Engineer: The target is 7,8-dihydroneopterin aldolase from Aquirufa, and the site spans a helical face and the neighbouring strands and loops.

Target sequence: MANYQVSIDDIRIFAFHGLYPEERILGNWYTLDVVVESETQPAFSDDIANTIDYSQIYAICKQLMAEPVDLLETVAEAIAQKIKSELTEEVAVLVQISKENPPMGVSAGRSTVVYRLD

Starting nanobody: EVKLVESGGGLVQPGGSLRLSCAASGGTGPIIDTGWYRQTPGKQRDLVADITLGDYLIYGDSVKGRFTISRDNTKNTVYLQMNSLKPEDTAVYYCAREEPLGDNLFGGTLLYWGQGTQVTVSS

Folding the sequences together gives this model.
């Protein structure tokens, strides 16, 4: 019995998350990595309907990143839950979100959140 | 260099309609997404509508059912049809466009913004 993973790496989205008003106004670049793991392999074919739709994953990320939140773990969890709910198969979802340090340097370094939903 | 020019903003009464246009020039690469954001002074810039990779459409919650985004690839133009306008829709509307930075669609992006167009909804 085999498992497989499909990942979409280096999704860059500009978004306005954060606790501070300056973050909400100026925005930041975020890098998202999404991993979907299936423990039950679907019936394989070259049919695109049986593969994970990368465009759907991107659209979910964009939609949820577009609504500002205080903490990155909030949106990471929301993305993972939305992905799991829209896929009909049983999957585990891992979402990693990194906030890129703006040139101003006031926000300390790169911040990273990883959320896994089994 | 991609240049985005918005048009179609203006003053309208509540319940009215406007159609915004965003004409792009200079870009020759594929598009990751393109759409509209809006901002009032001192507030965050909010997503209004976006056409993403694979032609998925995204709308902000407050505009669903009232606004429609569309694209005319022959004119390299993105439209926002705004119906049933409310005073809270008053904002500067910005067109945005993301293109990949190189061969990987997700390995880096270039983000372009227009200069914005004012929409004012008031009686």
């Amino acid at each position: 019995m085999a498992n497989y993973q499909v990942s979409i790496d280096d999704i860059r989205i500009f978004a306005f998350h954060g606790l501070y008003p300056e973050e909400r106004i100026l925005g930041n670049w975020y890098t998202l990595d999404v991993v979907v793991e299936s423990e039950t392999q679907p019936a394989f074919s070259d049919d695109i309907a049986n593969t994970i739709d990368y465009s759907q994953i991107y659209a979910i990320c964009k939609q949820l990143m577009a609504e500002p939140v205080d903490l990155l773990e909030t949106v990471a969890e929301a993305i993972a839950q939305k992905i799991k709910s829209e896929l009909t198969e049983e999957v585990a979802v891992l979402v990693q979100i990194s906030k890129e340090n703006p040139p101003m340097g006031v926000s300390a370094g790169r911040s990273t959140v990883v959320y896994r939903l089994d | 260099e991609v240049k985005l020019v918005e048009s179609g903003g203006g003053l309208v009464q509540p319940g009215g309609s406007l159609r915004l246009s965003c004409a792009a020039s200079g870009g020759t690469g594929p598009i990751i997404d393109t759409g509209w954001y809006r901002q009032t002074p001192g507030k965050q810039r909010d997503l209004v509508a976006d056409i993403t990779l694979g032609d998925y459409l995204i709308y902000g919650d407050s505009v669903k059912g009232r606004f429609t985004i569309s694209r005319d690839n022959t004119k390299n133009t993105v439209y926002l049809q705004m119906n049933s306008l409310k005073p809270e829709d008053t904002a500067v509307y910005y067109c945005a466009r993301e293109e990949p930075l190189g061969d990987n669609l997700f390995g880096g992006t270039l983000l372009y913004w227009g200069q914005g167009t004012q929409v004012t909804v008031s009686s």

Analyst: The helical face carries target Tyr54, Tyr58 and Lys62, and the strands carry Ile8, Ile11, Arg12 and Trp29. Numbering runs sequentially along each chain, without an antibody scheme. All structures and outcomes here are computed rather than measured.

Engineer: In the binder, CDR2 Leu53 grazes target Ser55 and Tyr58, while CDR3 Leu110 has no stable contact. Does binding go down after L53I/L110E?

Analyst: No, predicted binding goes up, and this candidate becomes the parent sequence. Ile53 settles against both target residues, while Glu110 makes no lasting contact. The closer fit may explain the gain, but neither mutation is tested alone.

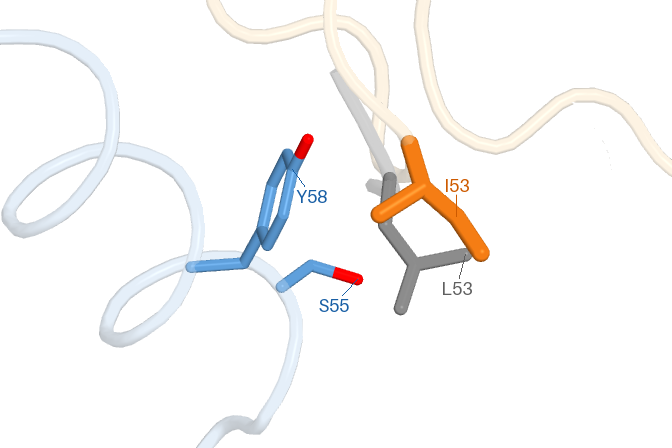
L53I beside target Ser55 and Tyr58, with the old side chain gray, the new one orange and target residues blue. Dashes in these pictures mark polar contacts in a single prediction; only those that persist from model to model count as bonds in the text.

Engineer: CDR1 Asp33 hydrogen-bonds to target Tyr58 and forms a salt bridge with Lys62. Would swapping to D33F improve binding?

Analyst: No, the predicted change is lateral, so Asp33 stays. Phe33 rests against target Lys62 without either polar bond. Binder Asp50 picks up a salt bridge to that lysine, which may compensate.

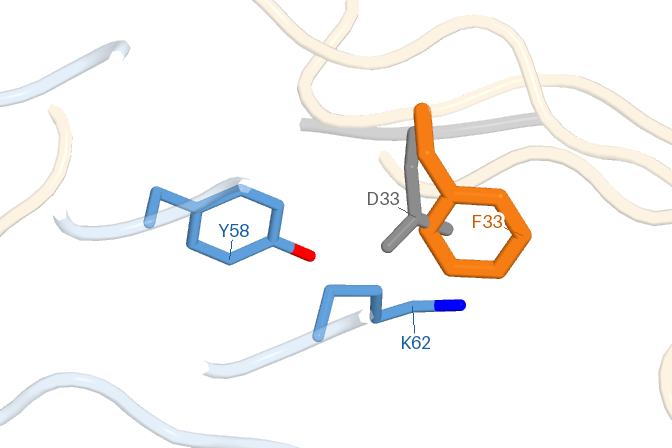
D33F beside target Tyr58 and Lys62.

Engineer: CDR3 Glu98 lies against target Trp29 and hydrogen-bonds to Tyr58. What is your verdict on E98T?

Analyst: Favourable; predicted binding rises, and the mutation is kept. Thr98 only brushes target Lys62, and binder Ile53 loses its packing against target Tyr58. The contacts do not explain this gain.

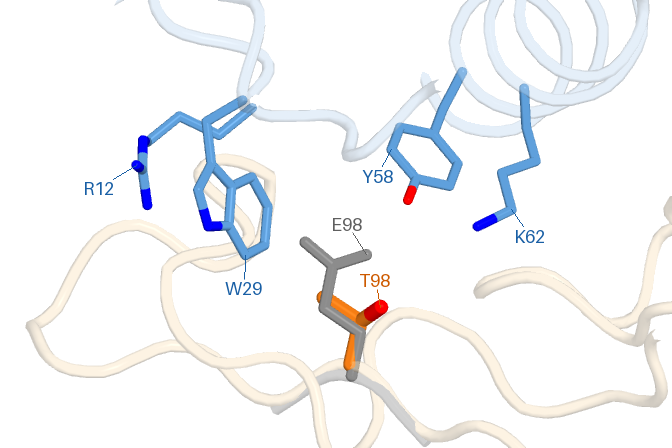
E98T with target Arg12, Trp29, Tyr58 and Lys62.

Engineer: CDR3 Gly108 just reaches target Arg12. Does G108P lower binding?

Analyst: No, computed binding rises instead, and Pro108 joins the parent sequence. It still only grazes Arg12, but binder Phe106 trades target Tyr58 for Asp10 and Ile11, and binder Gly107 gains a backbone-to-backbone hydrogen bond with target Asp10. Proline restricts the backbone, so it may hold the loop against this stretch.

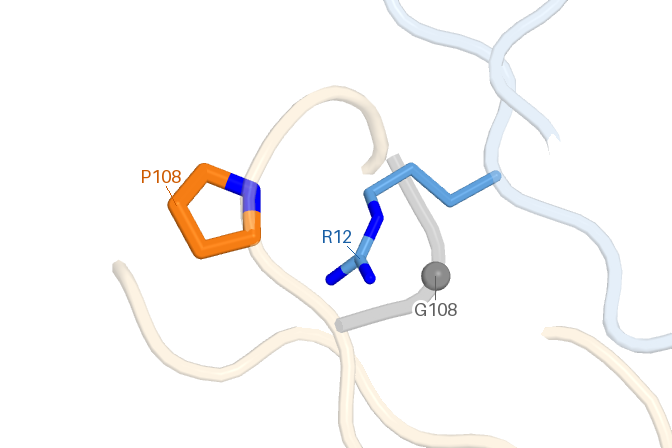
G108P near target Arg12, with the old binder laid onto the new pose.

Engineer: Binder Phe106 now nestles among target Ile8, Asp10, Ile11 and Tyr54. Would F106Y be an improvement?

Analyst: No, a predicted setback, so Phe106 stays. Tyr106 keeps only target Tyr54, and the backbone bond from binder Gly107 disappears. The added hydroxyl probably suits this largely nonpolar patch poorly.

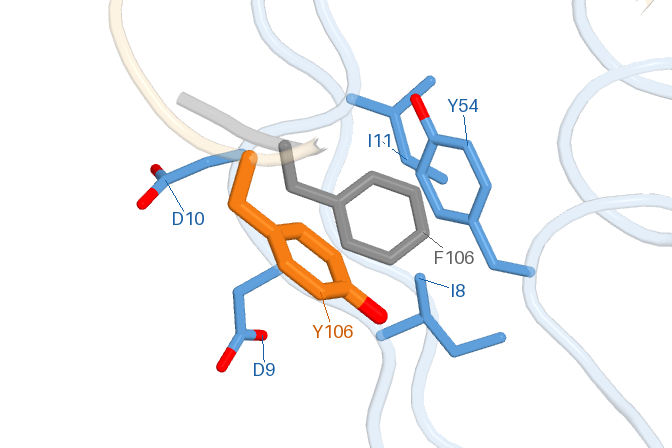
F106Y with target Ile8, Asp9, Asp10, Ile11 and Tyr54.

Engineer: CDR1 Ile32 touches target Tyr58. CDR2 Tyr56 hydrogen-bonds to target Asp53 and covers Ser55, Gln56 and Ala59. How do you judge I32M/Y56T?

Analyst: Strongly unfavourable; predicted binding falls sharply, and neither is kept. Met32 reaches target Tyr54 as well as Tyr58, but Thr56 retains only Ala59, and binder Ile53 loses target Ser55. Losing the tyrosine's broad ring and far-reaching hydroxyl is a plausible cause, though the methionine could contribute.

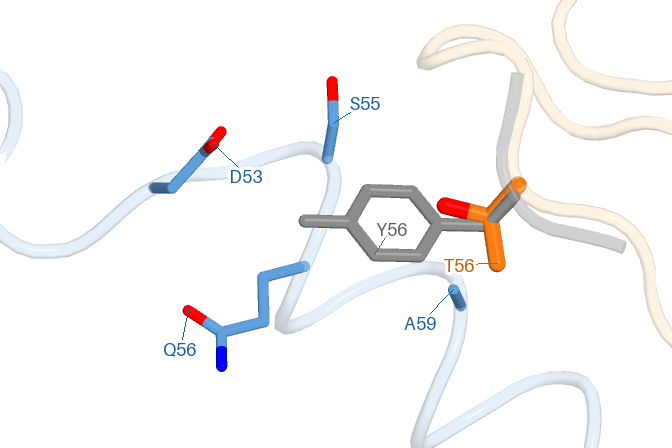
Y56T with target Asp53, Ser55, Gln56 and Ala59.

Engineer: CDR2 Thr52 sits against target Tyr58 and Lys62. Does binding drop with T52I?

Analyst: Yes, it drops in the prediction, so Thr52 stays. Ile52 touches target Tyr58 and Ala59. New contacts appear, including binder Asp50's salt bridge to target Lys62, but binder Asp33, Ile53 and Phe106 each lose some packing. A larger, nonpolar side chain may shift how the binder sits on the helix.

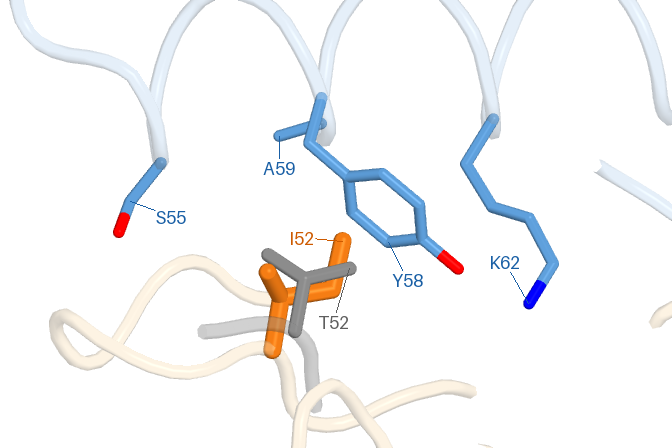
T52I with target Ser55, Tyr58, Ala59 and Lys62.

Engineer: Would T52Y, replacing that same threonine beside target Tyr58 and Lys62, improve on the parent sequence?

Analyst: No, it is a large predicted setback and is dropped. The candidate cannot be placed reliably on the target, so there are no contacts to interpret. The ring may simply be too big for the space.

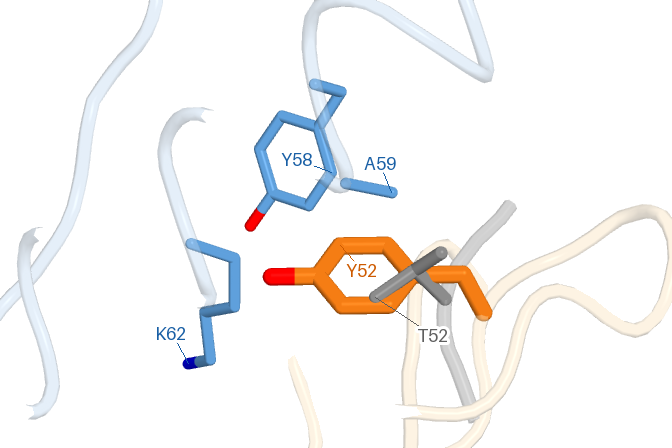
T52Y laid onto the earlier design's pose, with target Tyr58, Ala59 and Lys62.

Engineer: In CDR3, Phe106 contacts target Ile8, Asp10, Ile11 and Tyr54, and Leu111 leans on target Phe14 and Trp29. What verdict does F106H/L111H get?

Analyst: Very unfavourable; modelled binding is far weaker, and the parent sequence stands. His106 holds only target Tyr54, while His111 meets Arg12 and Trp29 but leaves Phe14. Polar rings probably serve these hydrophobic patches badly, although the two effects cannot be separated.

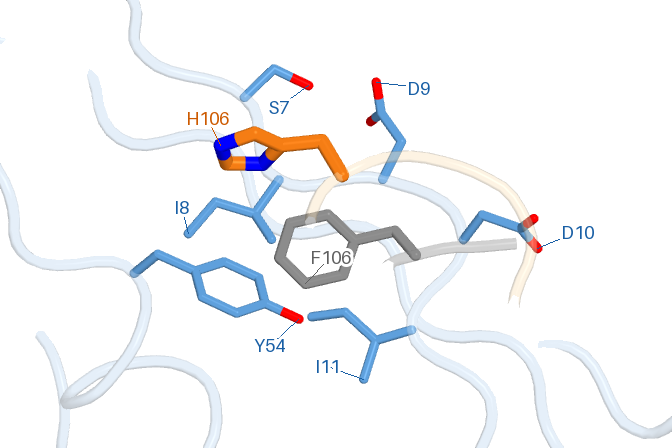
F106H with target Ser7, Ile8, Asp9, Asp10, Ile11 and Tyr54.

Engineer: Binder Asp33 bonds to target Tyr58 and Lys62, and binder Pro108 skims target Arg12. Does binding go down after D33G/P108E?

Analyst: Yes, predicted binding falls steeply, so both are dropped. Neither new residue holds a contact, and binder Phe106 slips from target Asp10 and Ile11 back to Tyr58. Binder Asp50 bridges to target Lys62 without rescuing the candidate. Since Phe33 is tolerated and Pro108 helps alone, losing the proline may matter, but so may emptying position 33.

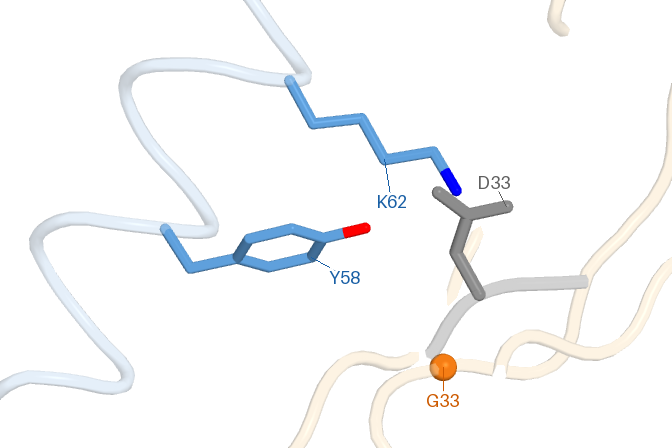
D33G beside target Tyr58 and Lys62.

Engineer: Binder Thr52 meets target Tyr58 and Lys62, and CDR3 Thr109 touches target Arg12. Would switching to T52V/T109L help?

Analyst: No, it is a computed setback, and both threonines stay. Leu109 adds target Trp29, Val52 trades target Lys62 for Ala59, and framework Tyr37 loses its hydrogen bond to that lysine. Valine is about threonine's size, so the resemblance to T52I hints that the hydroxyl matters, though Leu109 may share responsibility.

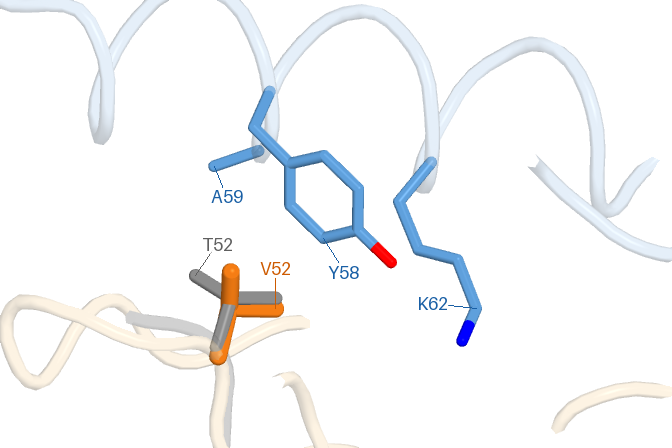
T52V with target Tyr58, Ala59 and Lys62.

Engineer: CDR3 Asn104 has no persistent contact with the target. How does N104G rate?

Analyst: Neutral; predicted binding is flat, and Asn104 stays. Glycine makes no stable contact either, so this side chain probably contributes little.

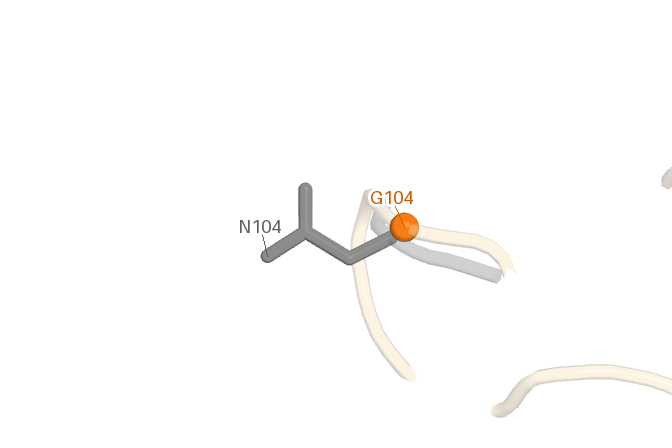
N104G, with no target residue close enough to draw.

Engineer: Binder Thr109 rests against target Arg12. Does T109N weaken binding?

Analyst: No, it stays level in the prediction, and the parent sequence is unchanged. Asn109 hydrogen-bonds to the backbone of target Arg12 and touches Trp29, while binder Phe106 loses target Asp10. The gains and the loss may cancel.

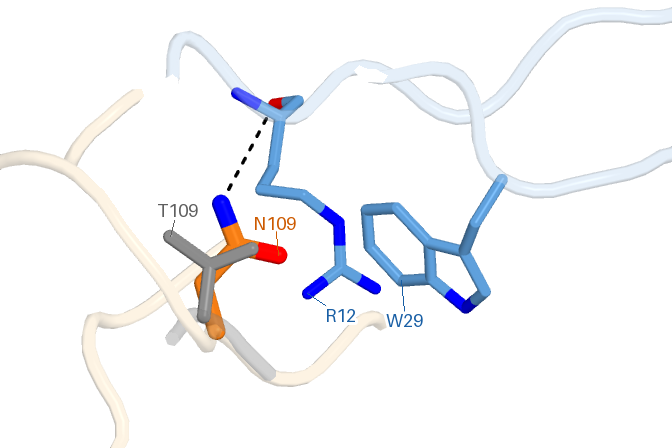
T109N beside target Arg12 and Trp29.

Engineer: CDR2 Ile58 lies along target Lys62 and Gln63. Would I58L be a better choice?

Analyst: No, it is predicted to be a sideways move, so Ile58 stays. Leu58 keeps both contacts, and binder Tyr59 adds a backbone hydrogen bond to target Gln63 with no evident benefit. A similar aliphatic side chain seems to do the same job.

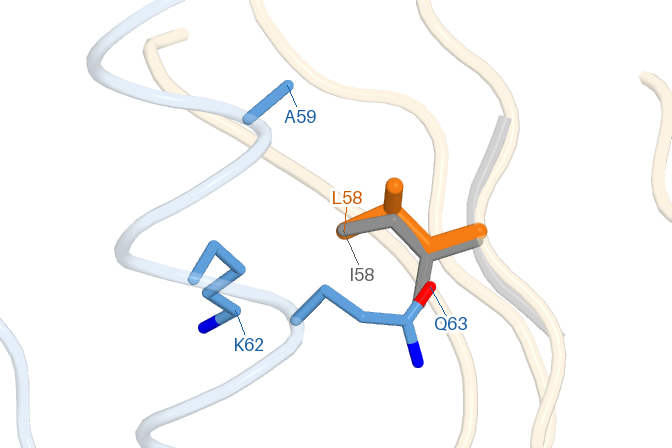
I58L with target Ala59, Lys62 and Gln63.

Engineer: And your verdict on I58F, at that same contact with target Lys62 and Gln63?

Analyst: Unfavourable; expected binding goes down, and it is not kept. Phe58 touches only Gln63, and binder Tyr37 and Thr52 also lose their hold on target Lys62. The bulky ring probably disturbs the arrangement around the lysine.

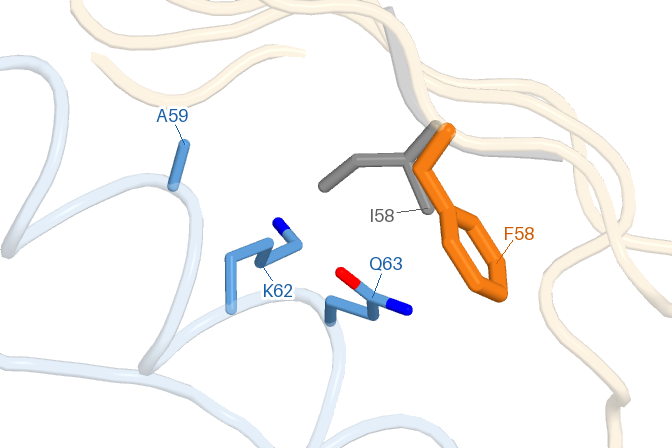
I58F with target Ala59, Lys62 and Gln63.

Engineer: Returning to binder Thr109, against target Arg12, does binding fall with T109V?

Analyst: No, computed binding holds steady, and Thr109 remains. Val109 keeps target Arg12 and adds Trp29, while binder Phe106 again loses target Asp10. The position appears to accept small polar and nonpolar residues alike.

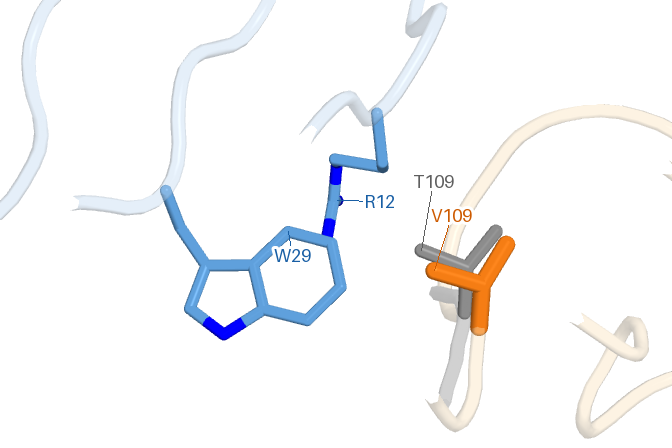
T109V beside target Arg12 and Trp29.

Engineer: Would F106M improve things, replacing the binder's ring among target Ile8, Asp10, Ile11 and Tyr54?

Analyst: No, predicted binding is about the same, so Phe106 stays. Met106 keeps all of these but Ile11, while binder Thr109 loses target Arg12. Given the tyrosine result, nonpolar character seems to matter more here than an aromatic ring.

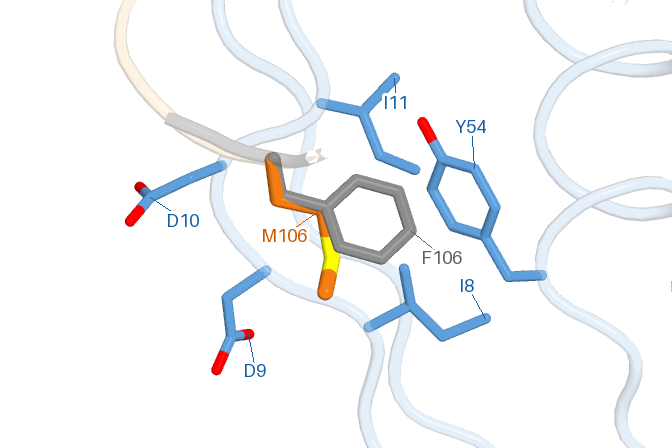
F106M with target Ile8, Asp9, Asp10, Ile11 and Tyr54.

Engineer: Which candidate ranks highest overall?

Analyst: The one carrying L53I/E98T/G108P/L110E. Its predicted binding is far better than the starting nanobody's, with moderate confidence in the modelled interface.

Its sequence: EVKLVESGGGLVQPGGSLRLSCAASGGTGPIIDTGWYRQTPGKQRDLVADITIGDYLIYGDSVKGRFTISRDNTKNTVYLQMNSLKPEDTAVYYCARTEPLGDNLFGPTELYWGQGTQVTVSS

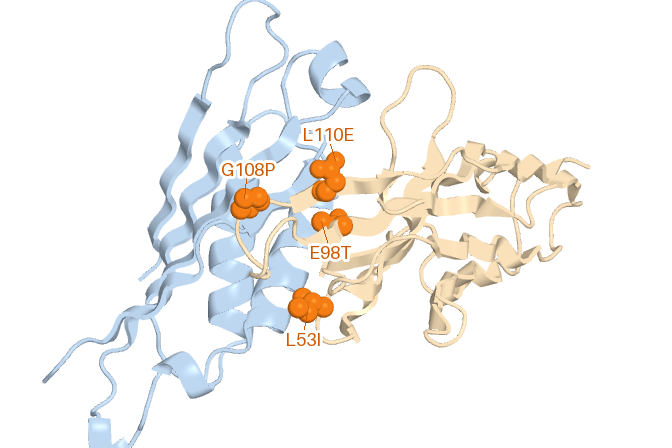
The final complex, with the target pale blue, the binder pale orange and side chains that differ from the start as orange spheres.

Engineer: What does this target want from a binder?

Analyst: Along the helix, the predictions favour small, polar Thr52 and an aliphatic residue at binder position 58, with binder Asp33 and Tyr37 bonding to target Lys62, although phenylalanine is tolerated at 33. Binder Ile53 and Tyr56 cover the area around target Ser55, but their support comes from paired mutations.

Along the strands, they favour phenylalanine or methionine at binder position 106, proline at 108 and probably leucine at 111, against target Phe14 and Trp29. Threonine is preferred to glutamate at binder position 98, while 104 and 109 look permissive. They disfavour larger or nonpolar residues at 52, phenylalanine at 58 and polar rings at 106.